# A nanobody against a cyanobacterial nuclease

A tyrosine, broad in ring and tipped with a hydroxyl, was the most distinctive residue of the site explored here. It lay on a helix of the target, a nuclease from Cyanophyceae, possibly represented by a single domain. The binder was a 117-residue nanobody. Every structure and binding outcome below was computed, and nothing was measured.

Target sequence: MLLTACQSMVPSQGLTVAVKGIMSGREFEVEGTTAAPDVTERIRLEGIDVPDVRQQPWGEAAKAQLEQQLRNQTVLLETDAEPRDAIGRRLAYVWQNGVLLNEMMVAKGYAIVTPHLPNSKYDQRLLHAQEYARVLGLGVWNPAQPLRVSPAEFRSQRRQERVGRGE

Starting nanobody: QVQLQESGGGLVQPGGSLRLSCAASGSVNFGFPLGWYRQAPGKQRELVAAINDKNKQGYADSVKGRFTISRDNAKNTVYLQMNSLKPEDTAVYYCTALGYAGIMLYWGQGTQVTVSS

Here is the predicted structure of the unmutated complex.
Amino acid sequence: MLLTACQSMVPSQGLTVAVKGIMSGREFEVEGTTAAPDVTERIRLEGIDVPDVRQQPWGEAAKAQLEQQLRNQTVLLETDAEPRDAIGRRLAYVWQNGVLLNEMMVAKGYAIVTPHLPNSKYDQRLLHAQEYARVLGLGVWNPAQPLRVSPAEFRSQRRQERVGRGE
Amino acid sequence: QVQLQESGGGLVQPGGSLRLSCAASGSVNFGFPLGWYRQAPGKQRELVAAINDKNKQGYADSVKGRFTISRDNAKNTVYLQMNSLKPEDTAVYYCTALGYAGIMLYWGQGTQVTVSS
Repeated sequence: MLLTACQSMVPSQGLTVAVKGIMSGREFEVEGTTAAPDVTERIRLEGIDVPDVRQQPWGEAAKAQLEQQLRNQTVLLETDAEPRDAIGRRLAYVWQNGVLLNEMMVAKGYAIVTPHLPNSKYDQRLLHAQEYARVLGLGVWNPAQPLRVSPAEFRSQRRQERVGRGE
Repeated sequence: QVQLQESGGGLVQPGGSLRLSCAASGSVNFGFPLGWYRQAPGKQRELVAAINDKNKQGYADSVKGRFTISRDNAKNTVYLQMNSLKPEDTAVYYCTALGYAGIMLYWGQGTQVTVSS
């Protein structure tokens, strides 16, 4: 019986970019998506959601994990059928040294899987990673420190508060 | 590349016990998490036990208190001790390395566990 524990090959198509800053456990800024110098772009990790940075303790933990992985690094961006979200961020599967970082964040318990068609290329891998994190009680699955509301619900509550304040 | 070899399956009566073994070969550093999946006929594969690089153990609710995962890093081997076996535990059991970069793929057959009177 032969098992391959590491991906033997990164995608053959994609953009290699330099990481410039980390905004959250699912969003970071890169340079190199165009030929123009000093143009940066926001990247959102496709297929996952993370606690907001204000959603303690896991929001800051998720951001810190992504920063540890990406600080001063380059990554490969792979897009699916729909390459951008409604506010123009690039939706990407993010690869570093043969590791799918979307999957890593889920497997460590810093992210939850959020399947949203038509982008589904790695849904099965992400769901397996989530099962692993659940079984081990990692991160957001820790029964001693569970999330009280979903990341999406938390963001919705903040938007309602901002609208009520005239923002 | 990691190569994994399952063994220890068989036929056992309800209430019995089996110990599954999974030997890893090649240049395996047990920095990867390890786990046991099972697949019963007509059902989806499910993760029943996992152990990470810090020896934290986790179990599916259906097997908690009955199954114990452990590992021997000197032998590059992970074990699944299965006690109080039930007919519902009948399945092919697959050992896997739960690396972040890899999909857990089984080639071949795994090890069959059959629990019947």

Residues are numbered sequentially along each chain, with no antibody numbering scheme. In the starting model, binder Pro33, Leu47, Ala50 and Leu98 surrounded that tyrosine, target Tyr132. Binder Leu47 also hydrogen-bonded through its backbone to target Glu131, and binder Lys56 bonded to the backbone of target Leu136. Other framework residues rested against the target's N-terminus.

A script chose the mutations, all in the binder. Each step was built on, and compared with, the best design so far, called the template.

## Around target Tyr132

Step 1 was Leu98Phe, in CDR3, and its predicted effect on affinity was beneficial. Both side chains lay against target Tyr132, but phenylalanine offered a flat aromatic face, which may have suited the tyrosine ring better. The binder also repositioned, and its Arg45 gained a hydrogen bond to target His128, so the benefit need not have been purely local. This variant became the template.

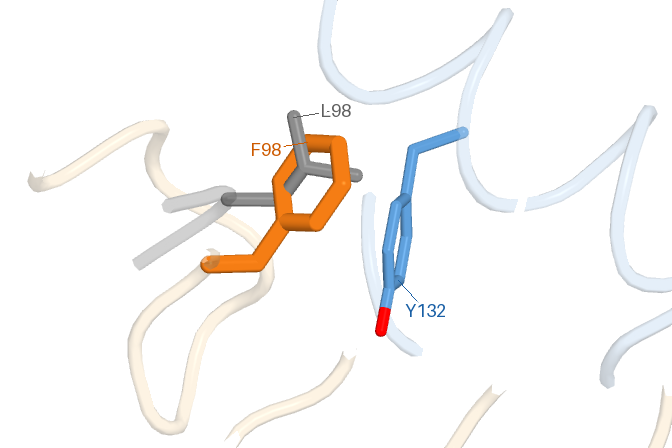
Leu98Phe beside target Tyr132, with the old side chain in gray, the new one in orange and target residues in blue. The close-ups each come from a single predicted structure, whose polar contacts are dashed; the description keeps to bonds found in a majority of the models.

Step 2 introduced Tyr100Gly, also in CDR3. Relative to the template, predicted affinity was neither raised nor lowered. The tyrosine had only grazed target Lys108, and glycine found no lasting partner. A large ring could evidently be removed at little cost when it had so little contact. The template was kept.

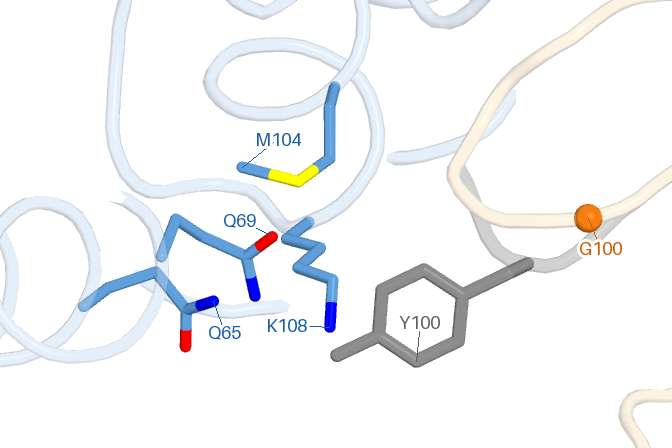
Tyr100Gly with target Gln65, Gln69, Met104 and Lys108.

Step 3, Pro33Gly in CDR1, left modelled target engagement comparable to the template's. Proline had rested against target Tyr132 and glycine did not, while the bond from binder Arg45 to target His128 also disappeared. Neither contact therefore seemed essential, although both looked useful in the structure. Pro33 stayed.

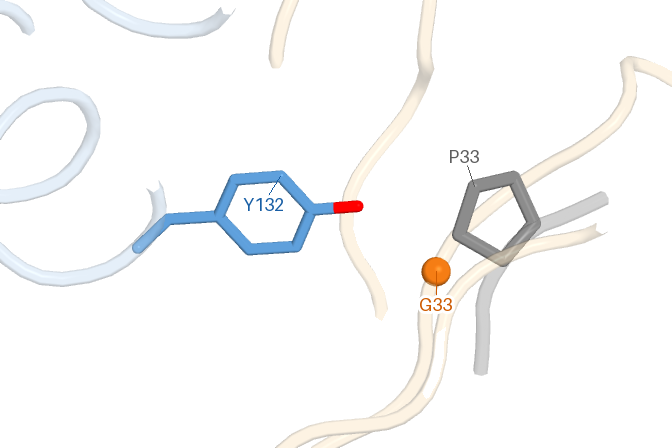
Pro33Gly beside target Tyr132.

Step 4, Ala50Phe in CDR2, was predicted to disfavor complex formation strongly. Alanine's methyl group had sat against target Leu136, and with phenylalanine the binder could no longer be placed reliably. That left no new contacts to inspect, but a plausible inference was that the ring needed more room than this close approach allowed. The mutation was dropped.

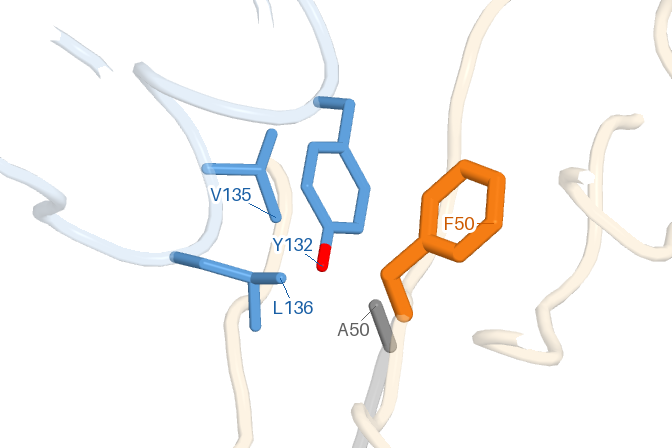
Ala50Phe with target Tyr132, Val135 and Leu136.

## Along CDR3 and the edge of CDR2

Step 5 made Tyr100Gln, and the variant's predicted affinity rose above the template's. Glutamine gave up the tyrosine's faint touch on target Lys108 and formed no persistent contact of its own. The contacts did not explain the gain, especially since glycine had also removed the ring without benefit. Gln100 joined Phe98 in the template.

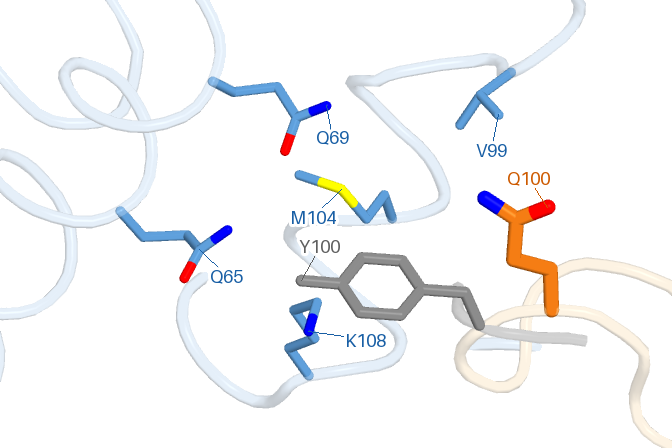
Tyr100Gln with target Gln65, Gln69, Val99, Met104 and Lys108.

Step 6 was Leu105Val, in CDR3, with no effect on affinity expected. Neither side chain consistently reached the target. Valine shortened the residue while keeping it nonpolar, a change this position appeared to tolerate. The template retained leucine.

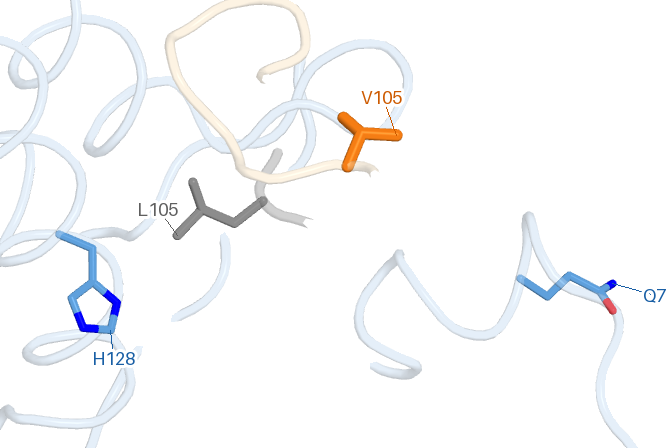
Leu105Val with target Gln7 and His128.

Step 7 brought Gln57Ala, in CDR2, and computed affinity was no higher or lower than the template's. Glutamine had brushed target Leu136, and alanine lost even that. A polar amide has little to offer a leucine side chain, which may be why its removal went unnoticed. The mutation was not kept.

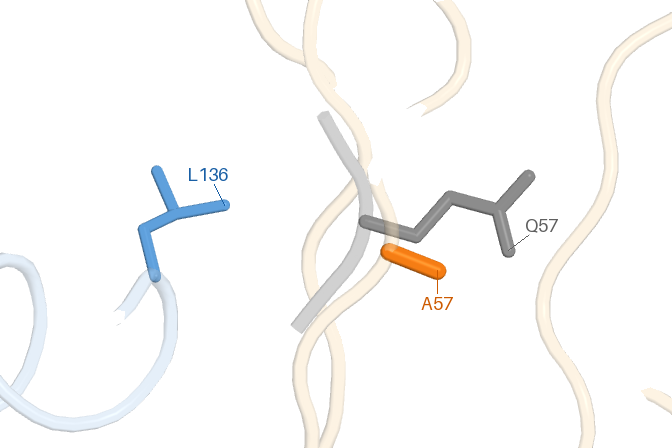
Gln57Ala near target Leu136.

Step 8, Met104Gln in CDR3, reduced predicted target engagement. The binder's methionine had lacked a regular partner, whereas glutamine met target Met9 in an altered pose. Binder Tyr37 gained a hydrogen bond to target Glu131, and binder Pro33 and Ala50 added contacts with target Leu136 and Tyr132, respectively.

Against those gains, binder Arg45 left target His128, and the backbone bond from binder Leu47 to target Glu131 broke. The new contacts apparently did not repay those losses, and the template stood.

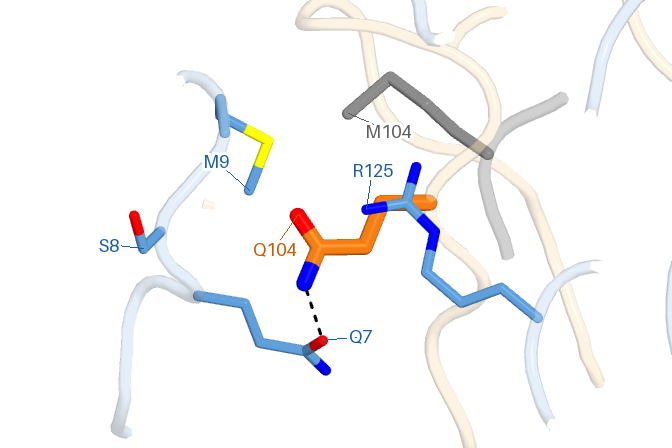
Met104Gln with target Gln7, Ser8, Met9 and Arg125.

Step 9 combined Ile103Met and Met104Ile in CDR3, a pair predicted to favor complex formation. Binder Ile103 had lain against target Glu103, while its replacement only skimmed that residue and target Arg125. The new binder Ile104 settled against target His128, and binder Tyr37 replaced Arg45 as that histidine's hydrogen-bond partner. Binder Ala101 also reached target Val99.

A branched hydrocarbon against the histidine ring, with a hydroxyl meeting its polar edge, could account for the gain. Neither mutation was tested alone, so the credit belonged to the pair, and both entered the template.

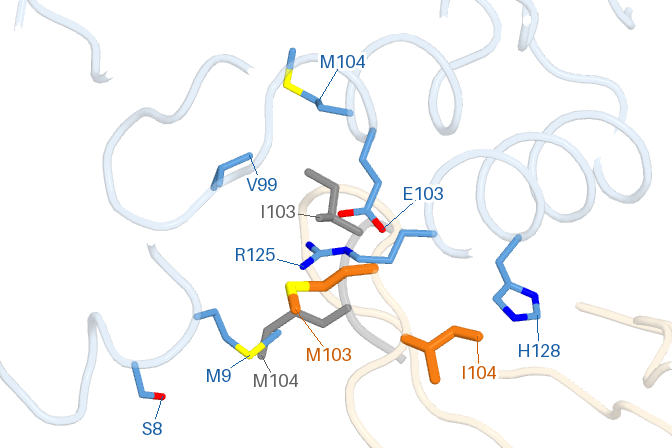
Ile103Met and Met104Ile with target residues including Val99, Glu103, Met104, Arg125 and His128.

## The loops facing target Val99 and Leu136

Step 10 paired Gln57Ala with Leu105Thr, and predicted affinity sank far below the template's. Position 57 still just touched target Leu136, and position 105 remained without a stable partner. Yet the binder moved: its Met103 pressed against target Glu103, and its Ala101 lost target Val99. Since valine had been tolerated at 105 on an earlier template, threonine's polarity may have unsettled CDR3, though this pair could not establish that. Neither mutation was kept.

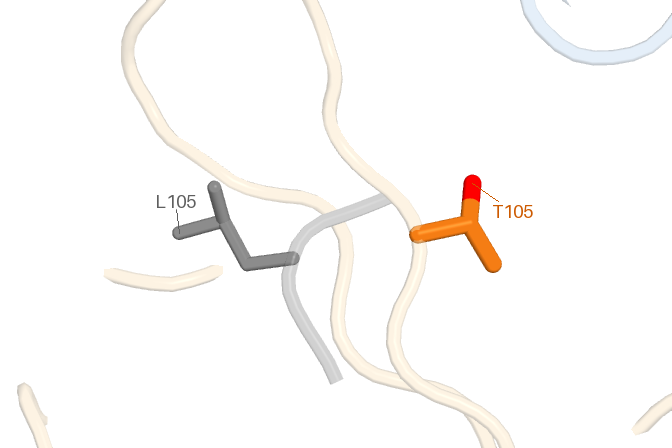
Leu105Thr, with no target residue close enough to be drawn.

Step 11 combined Asn52Lys, in CDR2, with Leu105Thr, and the predicted effect on affinity was detrimental. Asparagine had lightly touched target Tyr132 and Leu136, lysine brushed only Leu136, and threonine again stayed clear of the target.

In the changed pose, binder Met103 gained target Val99, Glu103 and Met104. However, binder Tyr37 lost its bond to target His128, binder Leu47 left target Tyr132, and binder Ala101 left target Val99. Suspicion fell on the recurring threonine, but the lysine's share was unknown. The template was unchanged.

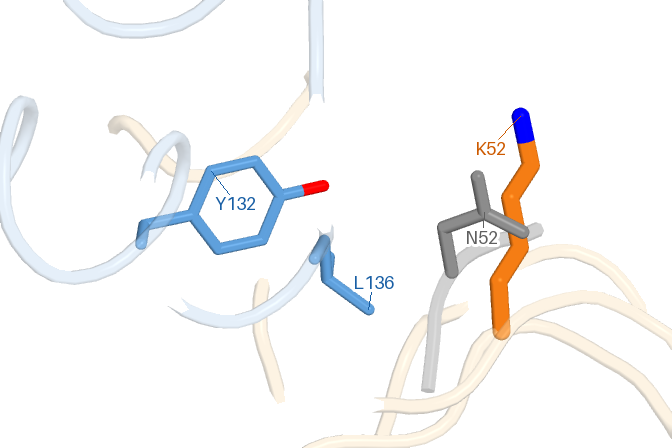
Asn52Lys with target Tyr132 and Leu136.

Step 12 introduced Gln100Ile, which neither raised nor lowered predicted affinity. Neither residue held a contact with the target. Because a hydrocarbon served about as well as an amide, glutamine's earlier advantage could not simply be put down to polarity. Gln100 remained.

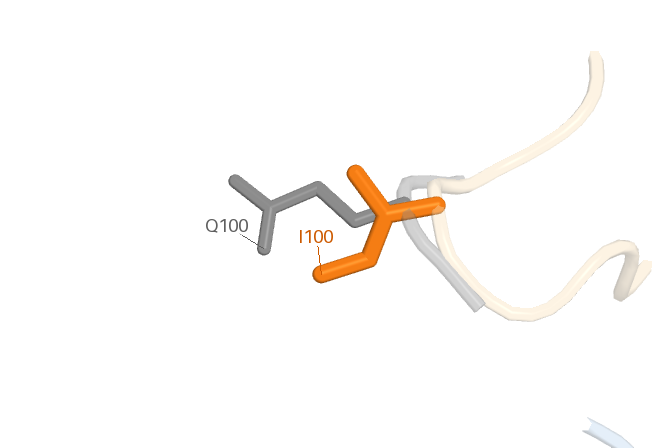
Gln100Ile, with no target residue near enough to appear.

Step 13, Gly102Arg in CDR3, sharply reduced modelled target engagement. Glycine had just reached target Ala107. Arginine instead lay against target Ser8 and hydrogen-bonded to its backbone, with the binder in a different position.

Binder Thr96 gained a bond to target Tyr132, and binder Pro33 and Ala50 added contacts. Meanwhile, binder Leu47 lost its backbone bond to target Glu131, and binder Ala101 left target Val99 and Met104. The long, charged side chain probably could not fit where glycine had been, and the mutation was discarded.

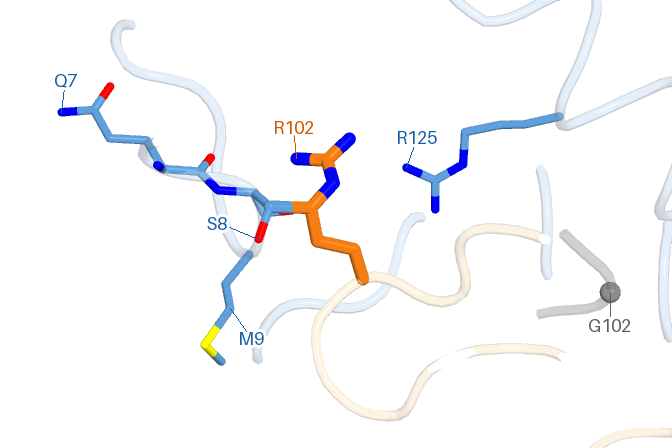
Gly102Arg with target Gln7, Ser8, Met9 and Arg125, the old binder laid onto the new pose.

## From the CDR2 backbone to CDR1

Step 14 joined Tyr59His, in CDR2, with Phe98Leu, and the pair was predicted to disfavor complex formation heavily. Binder Tyr59 had shared a backbone-to-backbone hydrogen bond with target Val135, which histidine only grazed. Leucine at 98 still met target Tyr132, as did binder Ala50 now, but binder Tyr37 lost its bond to target His128, Ile104 left that histidine, and Ala101 left target Val99.

Step 1 suggested that giving up phenylalanine contributed, although the two effects could not be separated here. The loss at 59 showed that even a backbone bond can vanish when only side chains change. The template was retained.

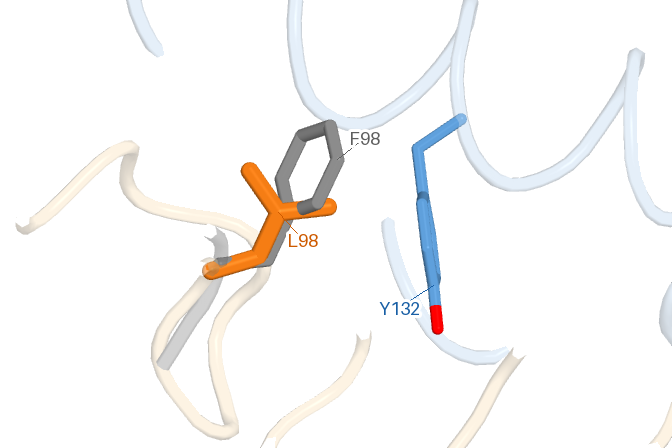
Phe98Leu beside target Tyr132.

Step 15 made Asn29Phe, in CDR1, and predicted affinity stayed about level with the template's. Neither residue engaged the target consistently, so the added ring had nothing to bury itself against. Binder Ala101 lost target Val99 without an evident penalty, suggesting that this loss alone had not caused the earlier declines. Asn29 stayed.

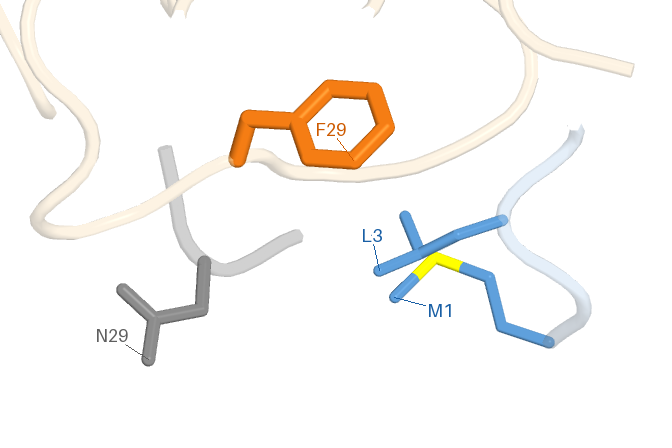
Asn29Phe with target Met1 and Leu3, the old binder overlaid on the new pose.

Step 16 tested Gln57Ala alone on the current template, with no effect on affinity expected. Both residues made only glancing contact with target Leu136. This clarified step 10, whose large drop evidently required Leu105Thr, either by itself or together with the alanine. The template kept glutamine.

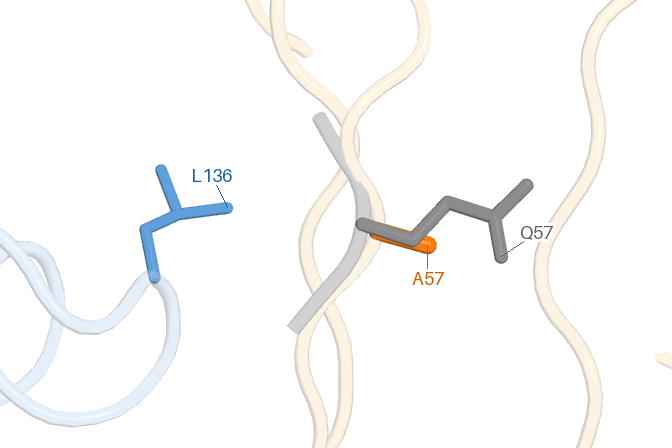
Gln57Ala beside target Leu136.

Step 17 introduced Gly58Val, in CDR2, and predicted affinity fell far below the template's. Glycine had skimmed target Val135 and Leu136, while the valine variant yielded no trustworthy placement. Position 58 lay near binder Lys56 and Tyr59, both hydrogen-bonded to the target's backbone. A branched side chain may have crowded that approach or forbidden a backbone shape open to glycine. The mutation was dropped.

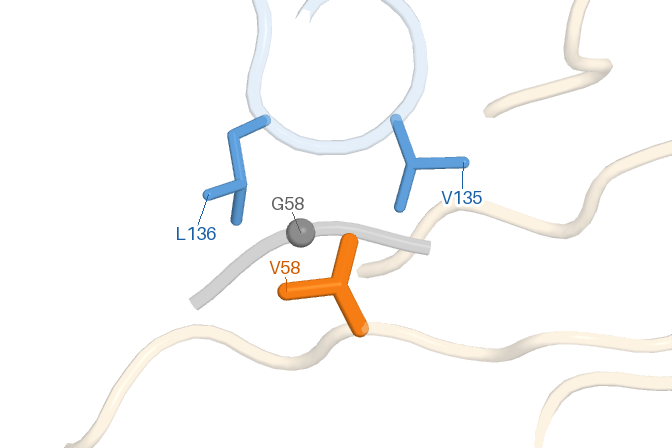
Gly58Val with target Val135 and Leu136.

## The interface as a whole

The best design was the template from step 9, carrying Leu98Phe, Tyr100Gln, Ile103Met and Met104Ile. It was predicted to bind far better than the starting nanobody, and its interface was modelled with confidence.

Final nanobody: QVQLQESGGGLVQPGGSLRLSCAASGSVNFGFPLGWYRQAPGKQRELVAAINDKNKQGYADSVKGRFTISRDNAKNTVYLQMNSLKPEDTAVYYCTAFGQAGMILYWGQGTQVTVSS

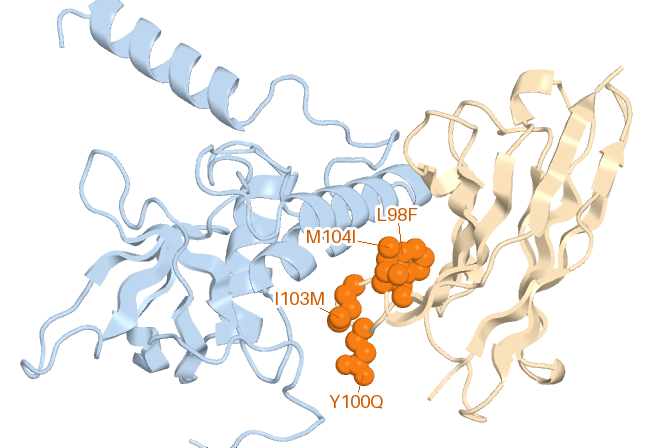
The final complex, with the target in pale blue, the binder in pale orange and side chains that differ from the start as orange spheres.

The predictions favored a close fit along the target helix from His128 to Leu136. Target Tyr132 was best served by aromatic Phe98, alongside binder Leu47 and the more dispensable Pro33. Target His128 was met by nonpolar Ile104, introduced with Met103, and by a hydrogen bond from Tyr37. Further hydrogen bonds ran from the Leu47 backbone to target Glu131, from Lys56 to the backbone of target Leu136, and between the backbones of Tyr59 and target Val135. Binder Ala101 covered target Val99 and Met104.

The models favored keeping binder Ala50, Gly58 and Gly102 small, since the larger residue tried at each was very costly. They also argued against glutamine at 104, threonine at 105 in the combinations tried, and Tyr59His paired with the loss of Phe98. Positions 29 and 57 tolerated the changes made, and glutamine or isoleucine served best at 100 for reasons the contacts did not reveal. Above all, the predictions favored preserving the fit and hydrogen bonds along the helix over trading them for new contacts near the target's N-terminus.